Editing a minibinder against an mRNA interferase

The target was an mRNA interferase with this sequence: MSRGDVHWCDLGEPSGSAPAKRRPVLVVQADPYNESRLATTIVAVLTSNTALSAMPGNVFLPAAATGLPKDSVANVTALATVDRSSLDPHPTGAVPSHLMREVERGLVRVLGIG

The starting binder, 67 residues long, was: SEELLRALIRAFFEIQLEIEQEQEEQAKEALKEQGESDPWVYVTNPEKNAALIALGKAIRIVEELLQ

Co-folded model of the target and the binder:
């Protein structure tokens, strides 16, 4: 998996009566780290609630850009460190570079860096 | 005006949390009935979505005024 790839991901185990979460995620970790022996990667969760694109820093992603069945939003406040084994091995797609630049700007904004 | 920005962001995420809680409850019911749920189930809430959109616009305006 590489930065900009979209994968289905298991984000948590069932808890009490809550079901396990399975969500598409966007890999935002830089490739030198993804290509290492590091067992984890950093992802942003995608939501099919496209109203969340209204939050500055979130990025609307058309279905064609992600290979998902619905339009989605890269939710830059929904960052997670996940085990590589939690990602489906084949990506659904790769986000084009112009949208990845928007995600990068959103991460800078939300993380308060720069 | 930083206090206004904080209040708008807080309001946005309170509404987002309500939507997420509604989705969690529906996923729990689907799991009980079927043993599995659509992993990307989203129930549209037009009033809450309209509020998110309005808050997002307000946040952008206030951020520009603070720069």
């Amino acid at each position: 998996m590489s930065r900009g790839d979209v994968h289905w991901c298991d984000l948590g185990e069932p808890s009490g009566s809550a079901p396990a979460k399975r969500r598409p995620v966007l890999v935002v970790q830089a490739d030198p780290y993804n290509e290492s022996r590091l067992a984890t990667t950093i992802v942003a969760v995608l939501t099919s609630n496209t109203a969340l694109s209204a939050m500055p820093g979130n990025v609307f992603l058309p279905a064609a850009a992600t290979g998902l069945p619905k339009d989605s939003v890269a939710n830059v406040t929904a960052l997670a460190t996940v085990d590589r084994s939690s990602l489906d091995p084949h990506p659904t797609g790769a986000v084009p570079s112009h949208l990845m630049r928007e995600v990068e700007r959103g991460l800078v904004r939300v993380l308060g860096i720069g | 005006s930083e206090e206004l920005l904080r209040a708008l962001i807080r309001a946005f995420f309170e509404i987002q949390l309500e939507i997420e809680q509604e989705q969690e409850e529906q996923a729990k019911e689907a799991l009980k009935e079927q043993g599995e749920s659509d992993p990307w189930v989203y129930v549209t809430n037009p009033e809450k979505n309209a509020a998110l959109i309005a808050l997002g616009k307000a946040i952008r305006i206030v951020e520009e005024l603070l720069q």

The binder had two helices joined by a loop. On the first helix, F12, F13 and Q16 covered a largely nonpolar patch formed by target L52, A54, M55 and T77, while A27, K28 and L31 met target S17 to P19. The loop set W40 into a pocket lined by target residues including W8, P24, L46, S48, L68 and K70. The second helix ran past target A51 and P56 to R109. All structures and binding outcomes here were computed, not measured. Each variant was made from, and compared with, the best design so far, called the parent sequence.

The first variant combined A27→V, K28→A and N49→H, and computed binding went down. On the first helix, V27 lost the alanine's contact with target P19, and A28 no longer reached target S17 and A18. Binder H49 still lay against target A51, so the clearest losses were on the first helix, though no edit was isolated.

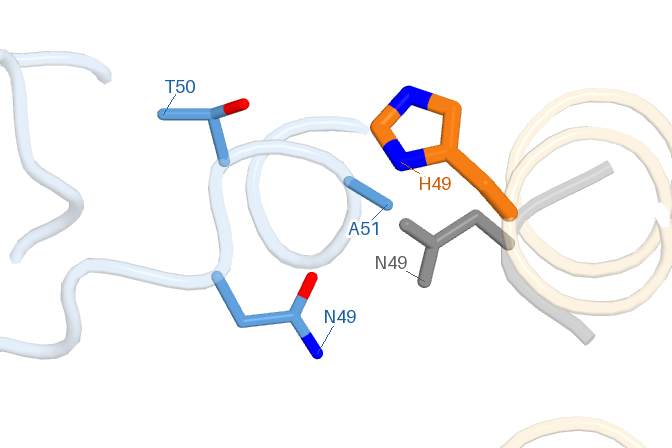
Binder N49→H beside target N49, T50 and A51, with the old side chain gray, the new one orange and target residues blue. Each close-up shows one of several predicted models, with close polar atoms joined by dashes; some don't hold up in repeat predictions, and the text doesn't count them.

With F12→V, L31→Y and N49→H, the modelled interaction got far weaker. In the parent, these binder positions met target A54 and M55, P19, and A51, respectively. The variant could not be placed reliably, so its contacts were unknown. Valine may have been too short to cover the phenylalanine's patch.

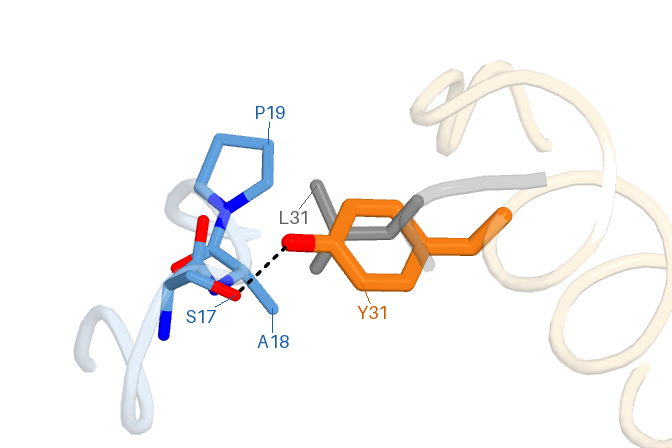
Binder L31→Y near target S17, A18 and P19.

A27→E, R60→K and E63→P came out behind in the prediction. Binder E27 traded packing against target P19 for a salt bridge to target R23. However, K60 lost the arginine's hydrogen bond to the target A54 backbone, and P63 gave up the salt bridge to target R109. Those losses, perhaps with proline straining the helix, probably outweighed the gain.

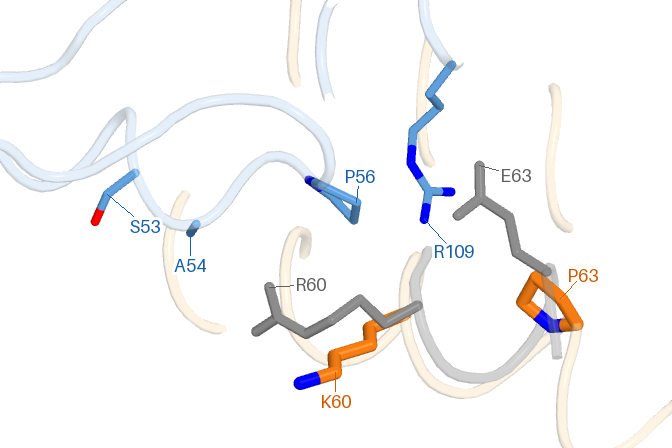
Binder R60→K and E63→P with target S53, A54, P56 and R109.

The pair F13→E and P39→D was predicted to impair binding. Binder F13 had rested on target M55 and T77, whereas glutamate found no lasting partner, as might be expected for a charge facing methionine. In the loop, D39 formed a salt bridge with target R23, replacing the proline's backbone hydrogen bond to that residue and its packing against target R22.

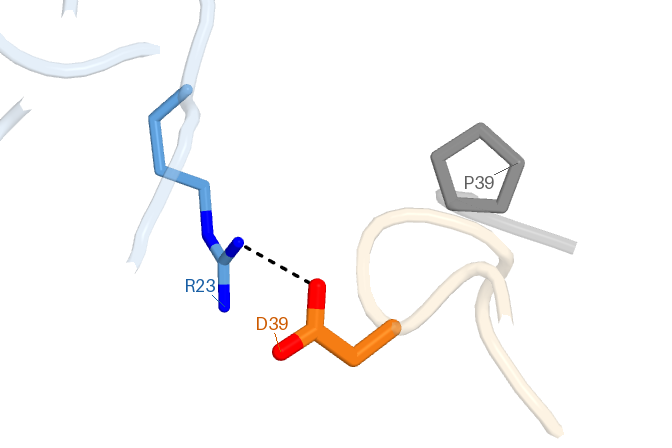
Binder P39→D beside target R23, with the old binder superimposed on the new pose.

After W40→V, R60→M and E63→Y, computed binding fell sharply. No trustworthy arrangement of the complex emerged. The edits removed the ring that filled the pocket, the arginine bonded to the target A54 backbone and the acid paired with target R109, and any of these could have mattered.

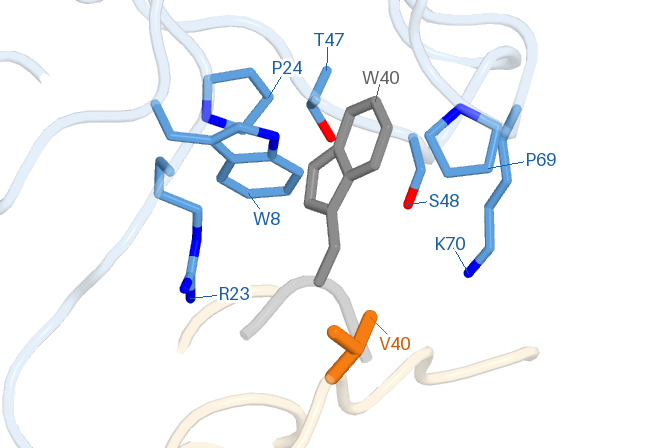
Binder W40→V, overlaid on the earlier pose, among target W8, P24, S48 and K70.

The variant carrying P39→M and W40→N was expected to be a weaker binder. Where tryptophan had filled the pocket, asparagine only grazed target W8, P24, S48 and K70. Binder M39 lay against target R23, but the loop's backbone hydrogen bonds to target R23 and K70 were gone. An underfilled pocket seemed the likeliest cost.

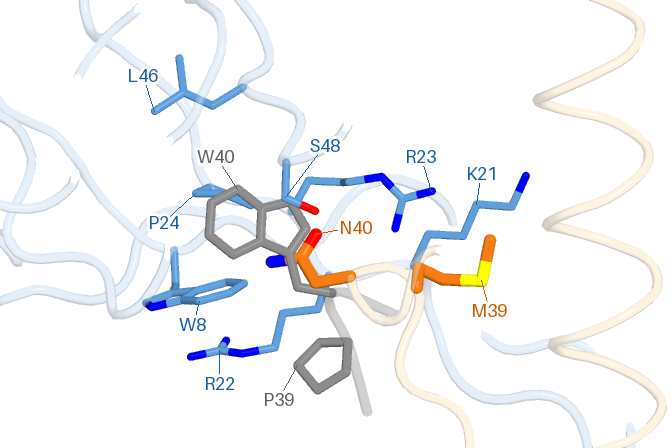
Binder W40→N and P39→M with target W8, R22, R23, P24 and S48.

With F12→W and Q16→E, computed binding went up. The larger ring of W12 kept the contacts with target A54 and M55 and extended to target L52, which binder E16 touched just as the glutamine had. Broader nonpolar coverage was a plausible reason, although the edits were not separated. Both were carried into the parent sequence.

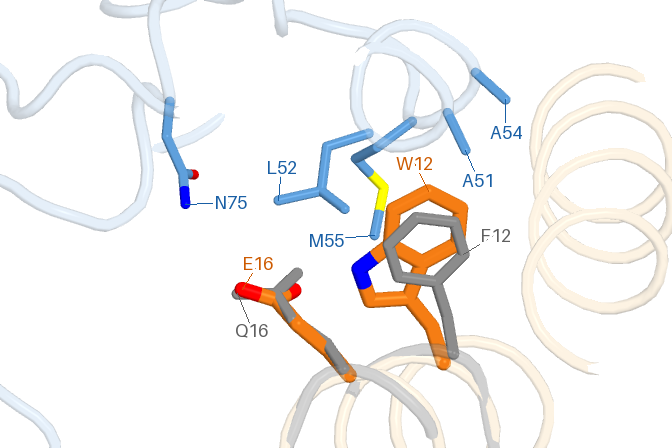
Binder F12→W and Q16→E facing target L52, A54, M55 and N75.

W12→Y, W40→N and G56→I came out far behind in the prediction, without a dependable model of the complex. The edits shrank the ring over target L52, A54 and M55 and took the aromatic group from the pocket residue. Isoleucine also added bulk where binder G56 had skimmed target A54 and P56, possibly crowding the helix.

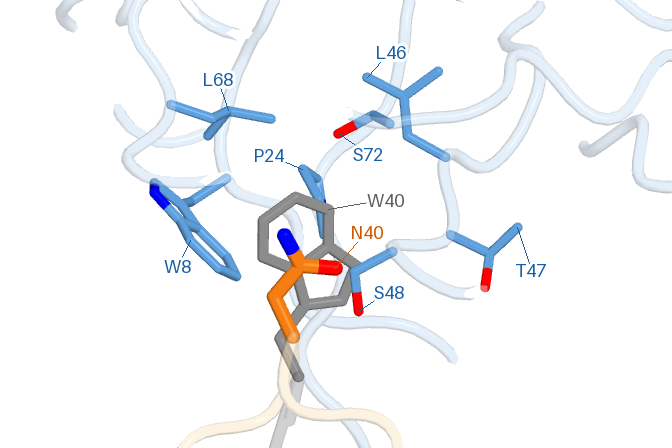
Binder W40→N among target W8, P24, L46, L68 and S72.

V41→S together with N49→Y weakened the modelled interaction. Binder position 41 only brushed target K70 before and after. Y49 still leaned on target A51 but lost the hydrogen bond that the parent's N49 made to the target's own N49, suggesting that a small amide suited this spot better than a ring.

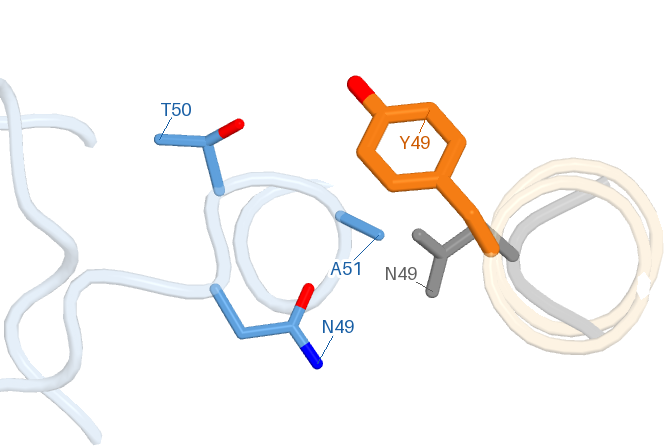
Binder N49→Y next to target N49, T50 and A51.

The neighbouring edits L52→F and I53→W were predicted to impair binding severely. Both original side chains sat on the second helix, in glancing contact with target A54. Two bulky rings may not have fitted there, but the variant's position was too uncertain to show it.

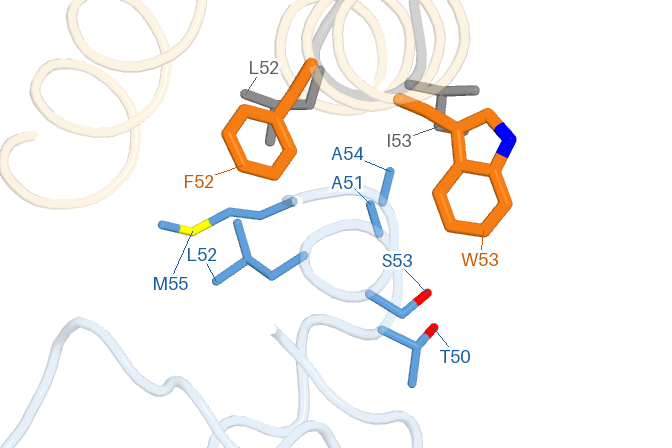
Binder I53→W and L52→F opposite target T50 through M55.

S37→A, D38→N and W40→Y left computed binding about the same. Binder A37 stayed clear of the target, and N38 just reached target W8. Tyrosine lost the tryptophan's contacts with target L46, T47 and L68 but kept W8, P24, S48 and K70, added P69 and hydrogen-bonded to S72. It appeared a workable pocket residue, though the parent sequence was retained.

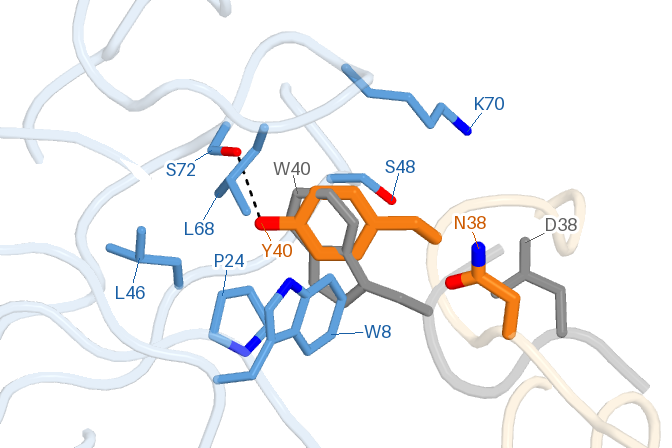
Binder W40→Y and D38→N with target W8, P24, S48, K70 and S72.

When W40→Y was combined with V41→D and T44→Y, the modelled interaction got stronger. Y40 sat against target W8, S48, P69 and K70, while D41 made no stable contact. Binder Y44 hydrogen-bonded to target S48 and lay against target N49, where threonine had engaged nothing. Elsewhere, binder E20 gained a salt bridge to target K21. Since Y40 had also appeared in a neutral variant, Y44 seemed the likelier contributor. All three edits entered the parent sequence.

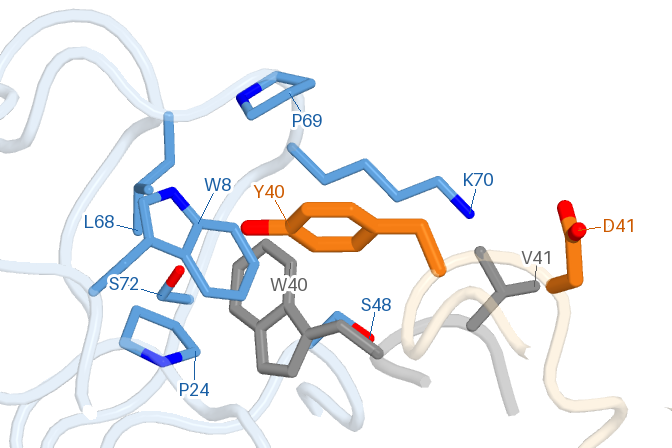
Binder W40→Y and V41→D with target W8, S48, P69 and K70.

L31→M, Y40→N and L52→F sent computed binding steeply down. Binder N40 kept the backbone hydrogen bond to target K70 but none of the ring's packing, and M31 loosened the contact with target P19. F52 settled against target A51 and L52, which evidently did not compensate.

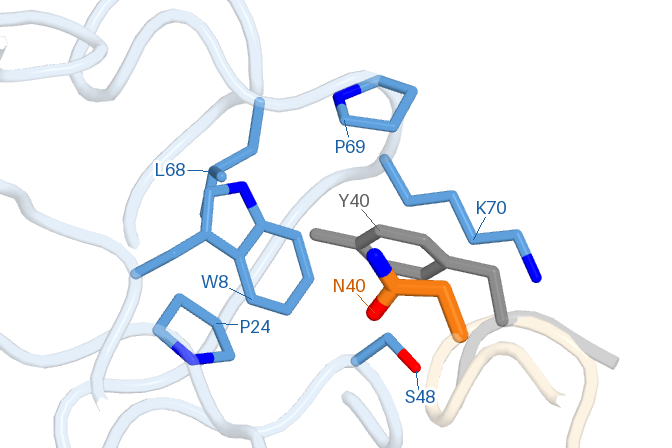
Binder Y40→N among target W8, P24, S48, P69 and K70.

The variant with E24→R, Y44→F and G56→S came out behind in the prediction. Reversing the charge at binder position 24 broke a salt bridge to target K21, and F44 kept its packing but lacked the hydroxyl that had bonded to target S48. S56 gained a hydrogen bond to the target M55 backbone, yet binder W12, F13 and E16 lost contacts with target A54, M55 and N75, respectively, perhaps because serine needed more room than glycine.

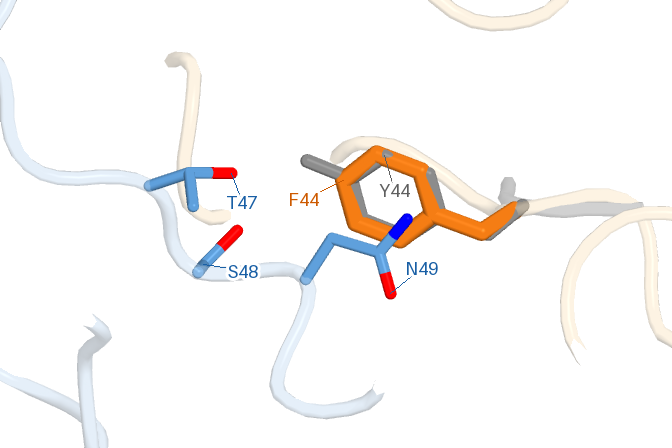
Binder Y44→F beside target T47, S48 and N49.

Y40→S with N49→M was expected to give a much weaker binder. Serine preserved only the backbone hydrogen bond to target K70, again suggesting that the pocket needed a ring. Binder M49 touched target N49 and A51 but could not replace the asparagine's hydrogen bond.

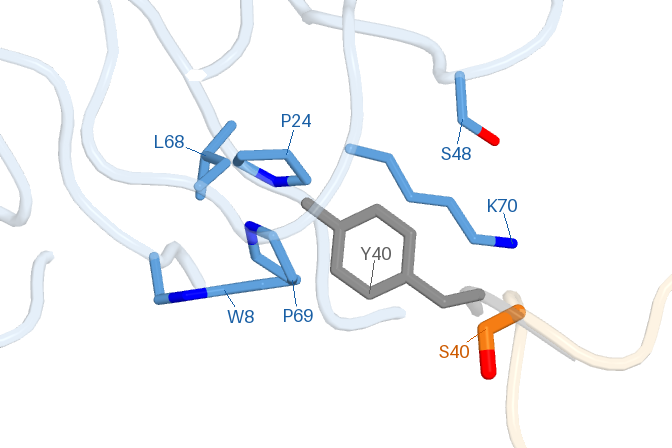
Binder Y40→S among target W8, P24, S48, P69 and K70.

With I19→S, N49→E and L52→F, the modelled interaction weakened greatly. Binder position 19 stayed marginal to target N49, E49 lost the hydrogen bond to that residue, and F52 pressed against target A51 and L52. Binder Y40 also shifted, moving its backbone hydrogen bond from target K70 to S48. The second-helix edits may have disturbed the loop's seating, though the contacts did not explain so large a drop.

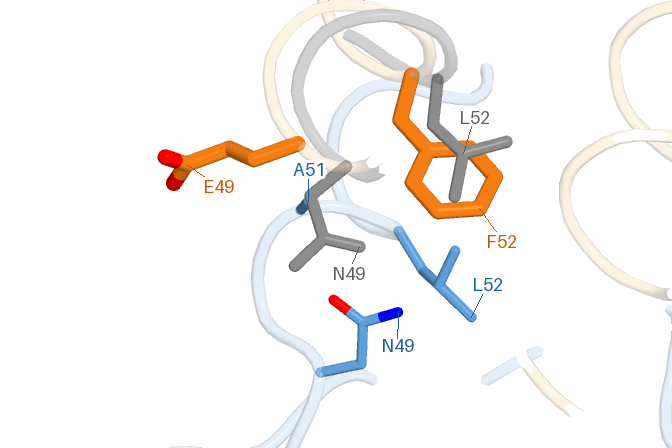
Binder L52→F and N49→E facing target N49, A51 and L52.

Q23→E, E24→D and E36→T were predicted to improve binding. Binder Q23 had scarcely met target R23, whereas the similarly sized glutamate formed a salt bridge with it. The shorter D24 kept its pairing with target K21, and position 36 remained out of contact. Better charge matching at this basic patch was the probable reason, and all three edits joined the parent sequence.

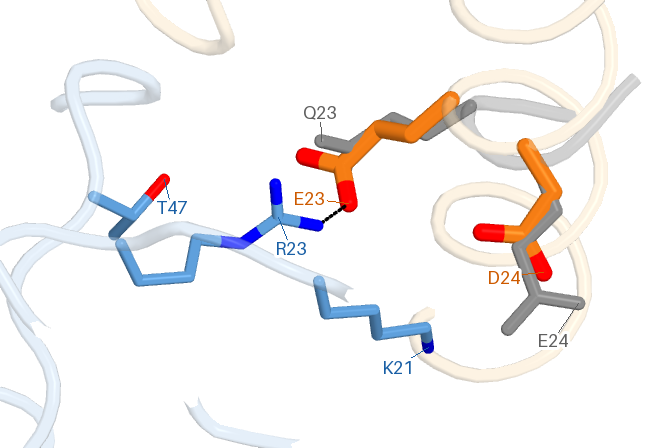
Binder Q23→E and E24→D with target K21, R23 and T47.

E29→Q and Q34→K came out roughly level in the prediction. Neither binder position had a persistent target contact before or after, which probably explained why their charge mattered little. The edits were not kept.

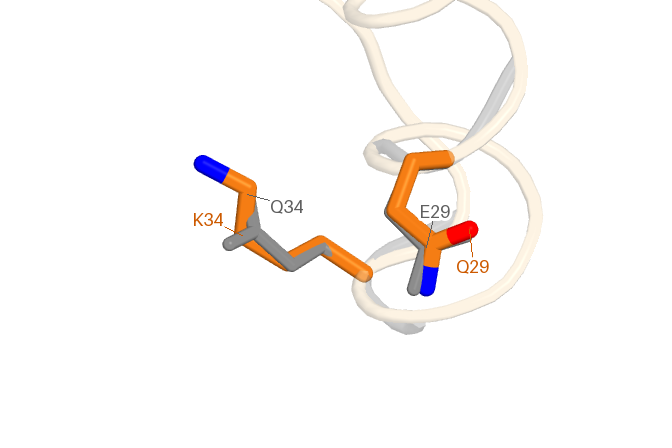
Binder E29→Q and Q34→K, with no target residue close enough to draw.

W12→I and Y44→F lowered computed binding. Isoleucine touched target M55 and P56 but gave up L52 and A54, and binder E16 lost its hydrogen bond to target N75. F44 lay against target S48 and N49. In this parent, Y44 had only rested on target N49, without a hydrogen bond, so losing the large ring at position 12 seemed the better explanation.

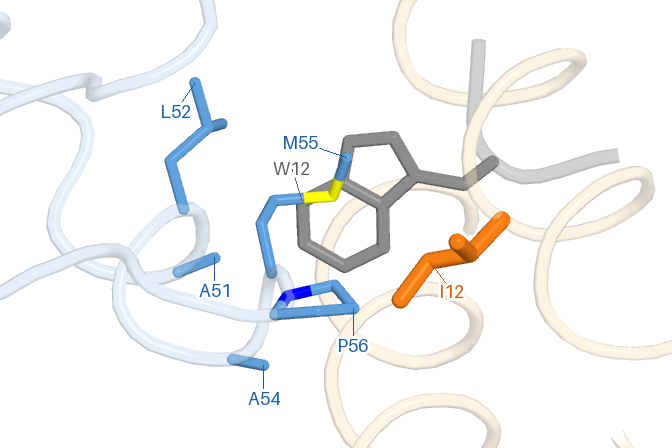
Binder W12→I facing target A51, L52, A54, M55 and P56.

The best design overall carried F12→W, Q16→E, Q23→E, E24→D, E36→T, W40→Y, V41→D and T44→Y. It came out far ahead of the start in the prediction, with a confidently modelled interface, and its sequence was: SEELLRALIRAWFEIELEIEQEEDEQAKEALKEQGTSDPYDYVYNPEKNAALIALGKAIRIVEELLQ

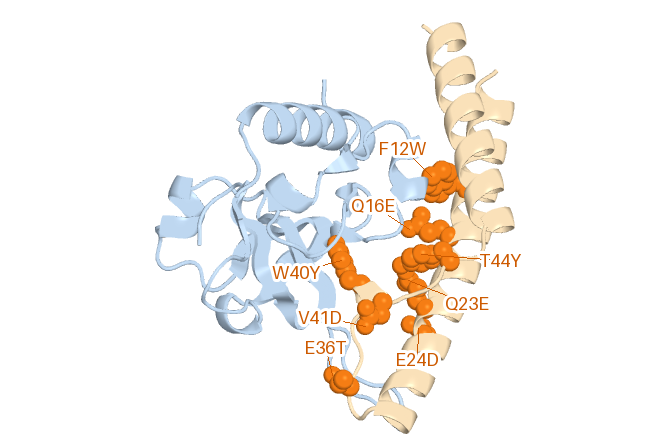
The whole final complex, with the target pale blue, the binder pale orange and side chains that differ from the start as orange spheres.

Because edits always came in groups, the preferences at single positions remained inferences. The predictions favored large aromatics at binder positions 12 and 13, tryptophan and phenylalanine, over the patch around target M55, with binder I59 alongside. They favored tyrosine or tryptophan at binder position 40 for the pocket, tyrosine at 44 against target N49, and asparagine at 49 to hydrogen-bond with that same residue. Around these they favored acids: binder E20 and D24 for target K21, E23 for target R23, E63 for target R109 and E16 for target N75.

The predictions went against variants that put a small side chain at binder position 40, shrank the ring at 12, charged position 13, replaced binder N49, turned Y44 into phenylalanine or removed the acid at 24 or 63. They also disfavored variants with added bulk at binder positions 52, 53 and 56, where the second helix ran close to the target, even when that bulk made new contacts.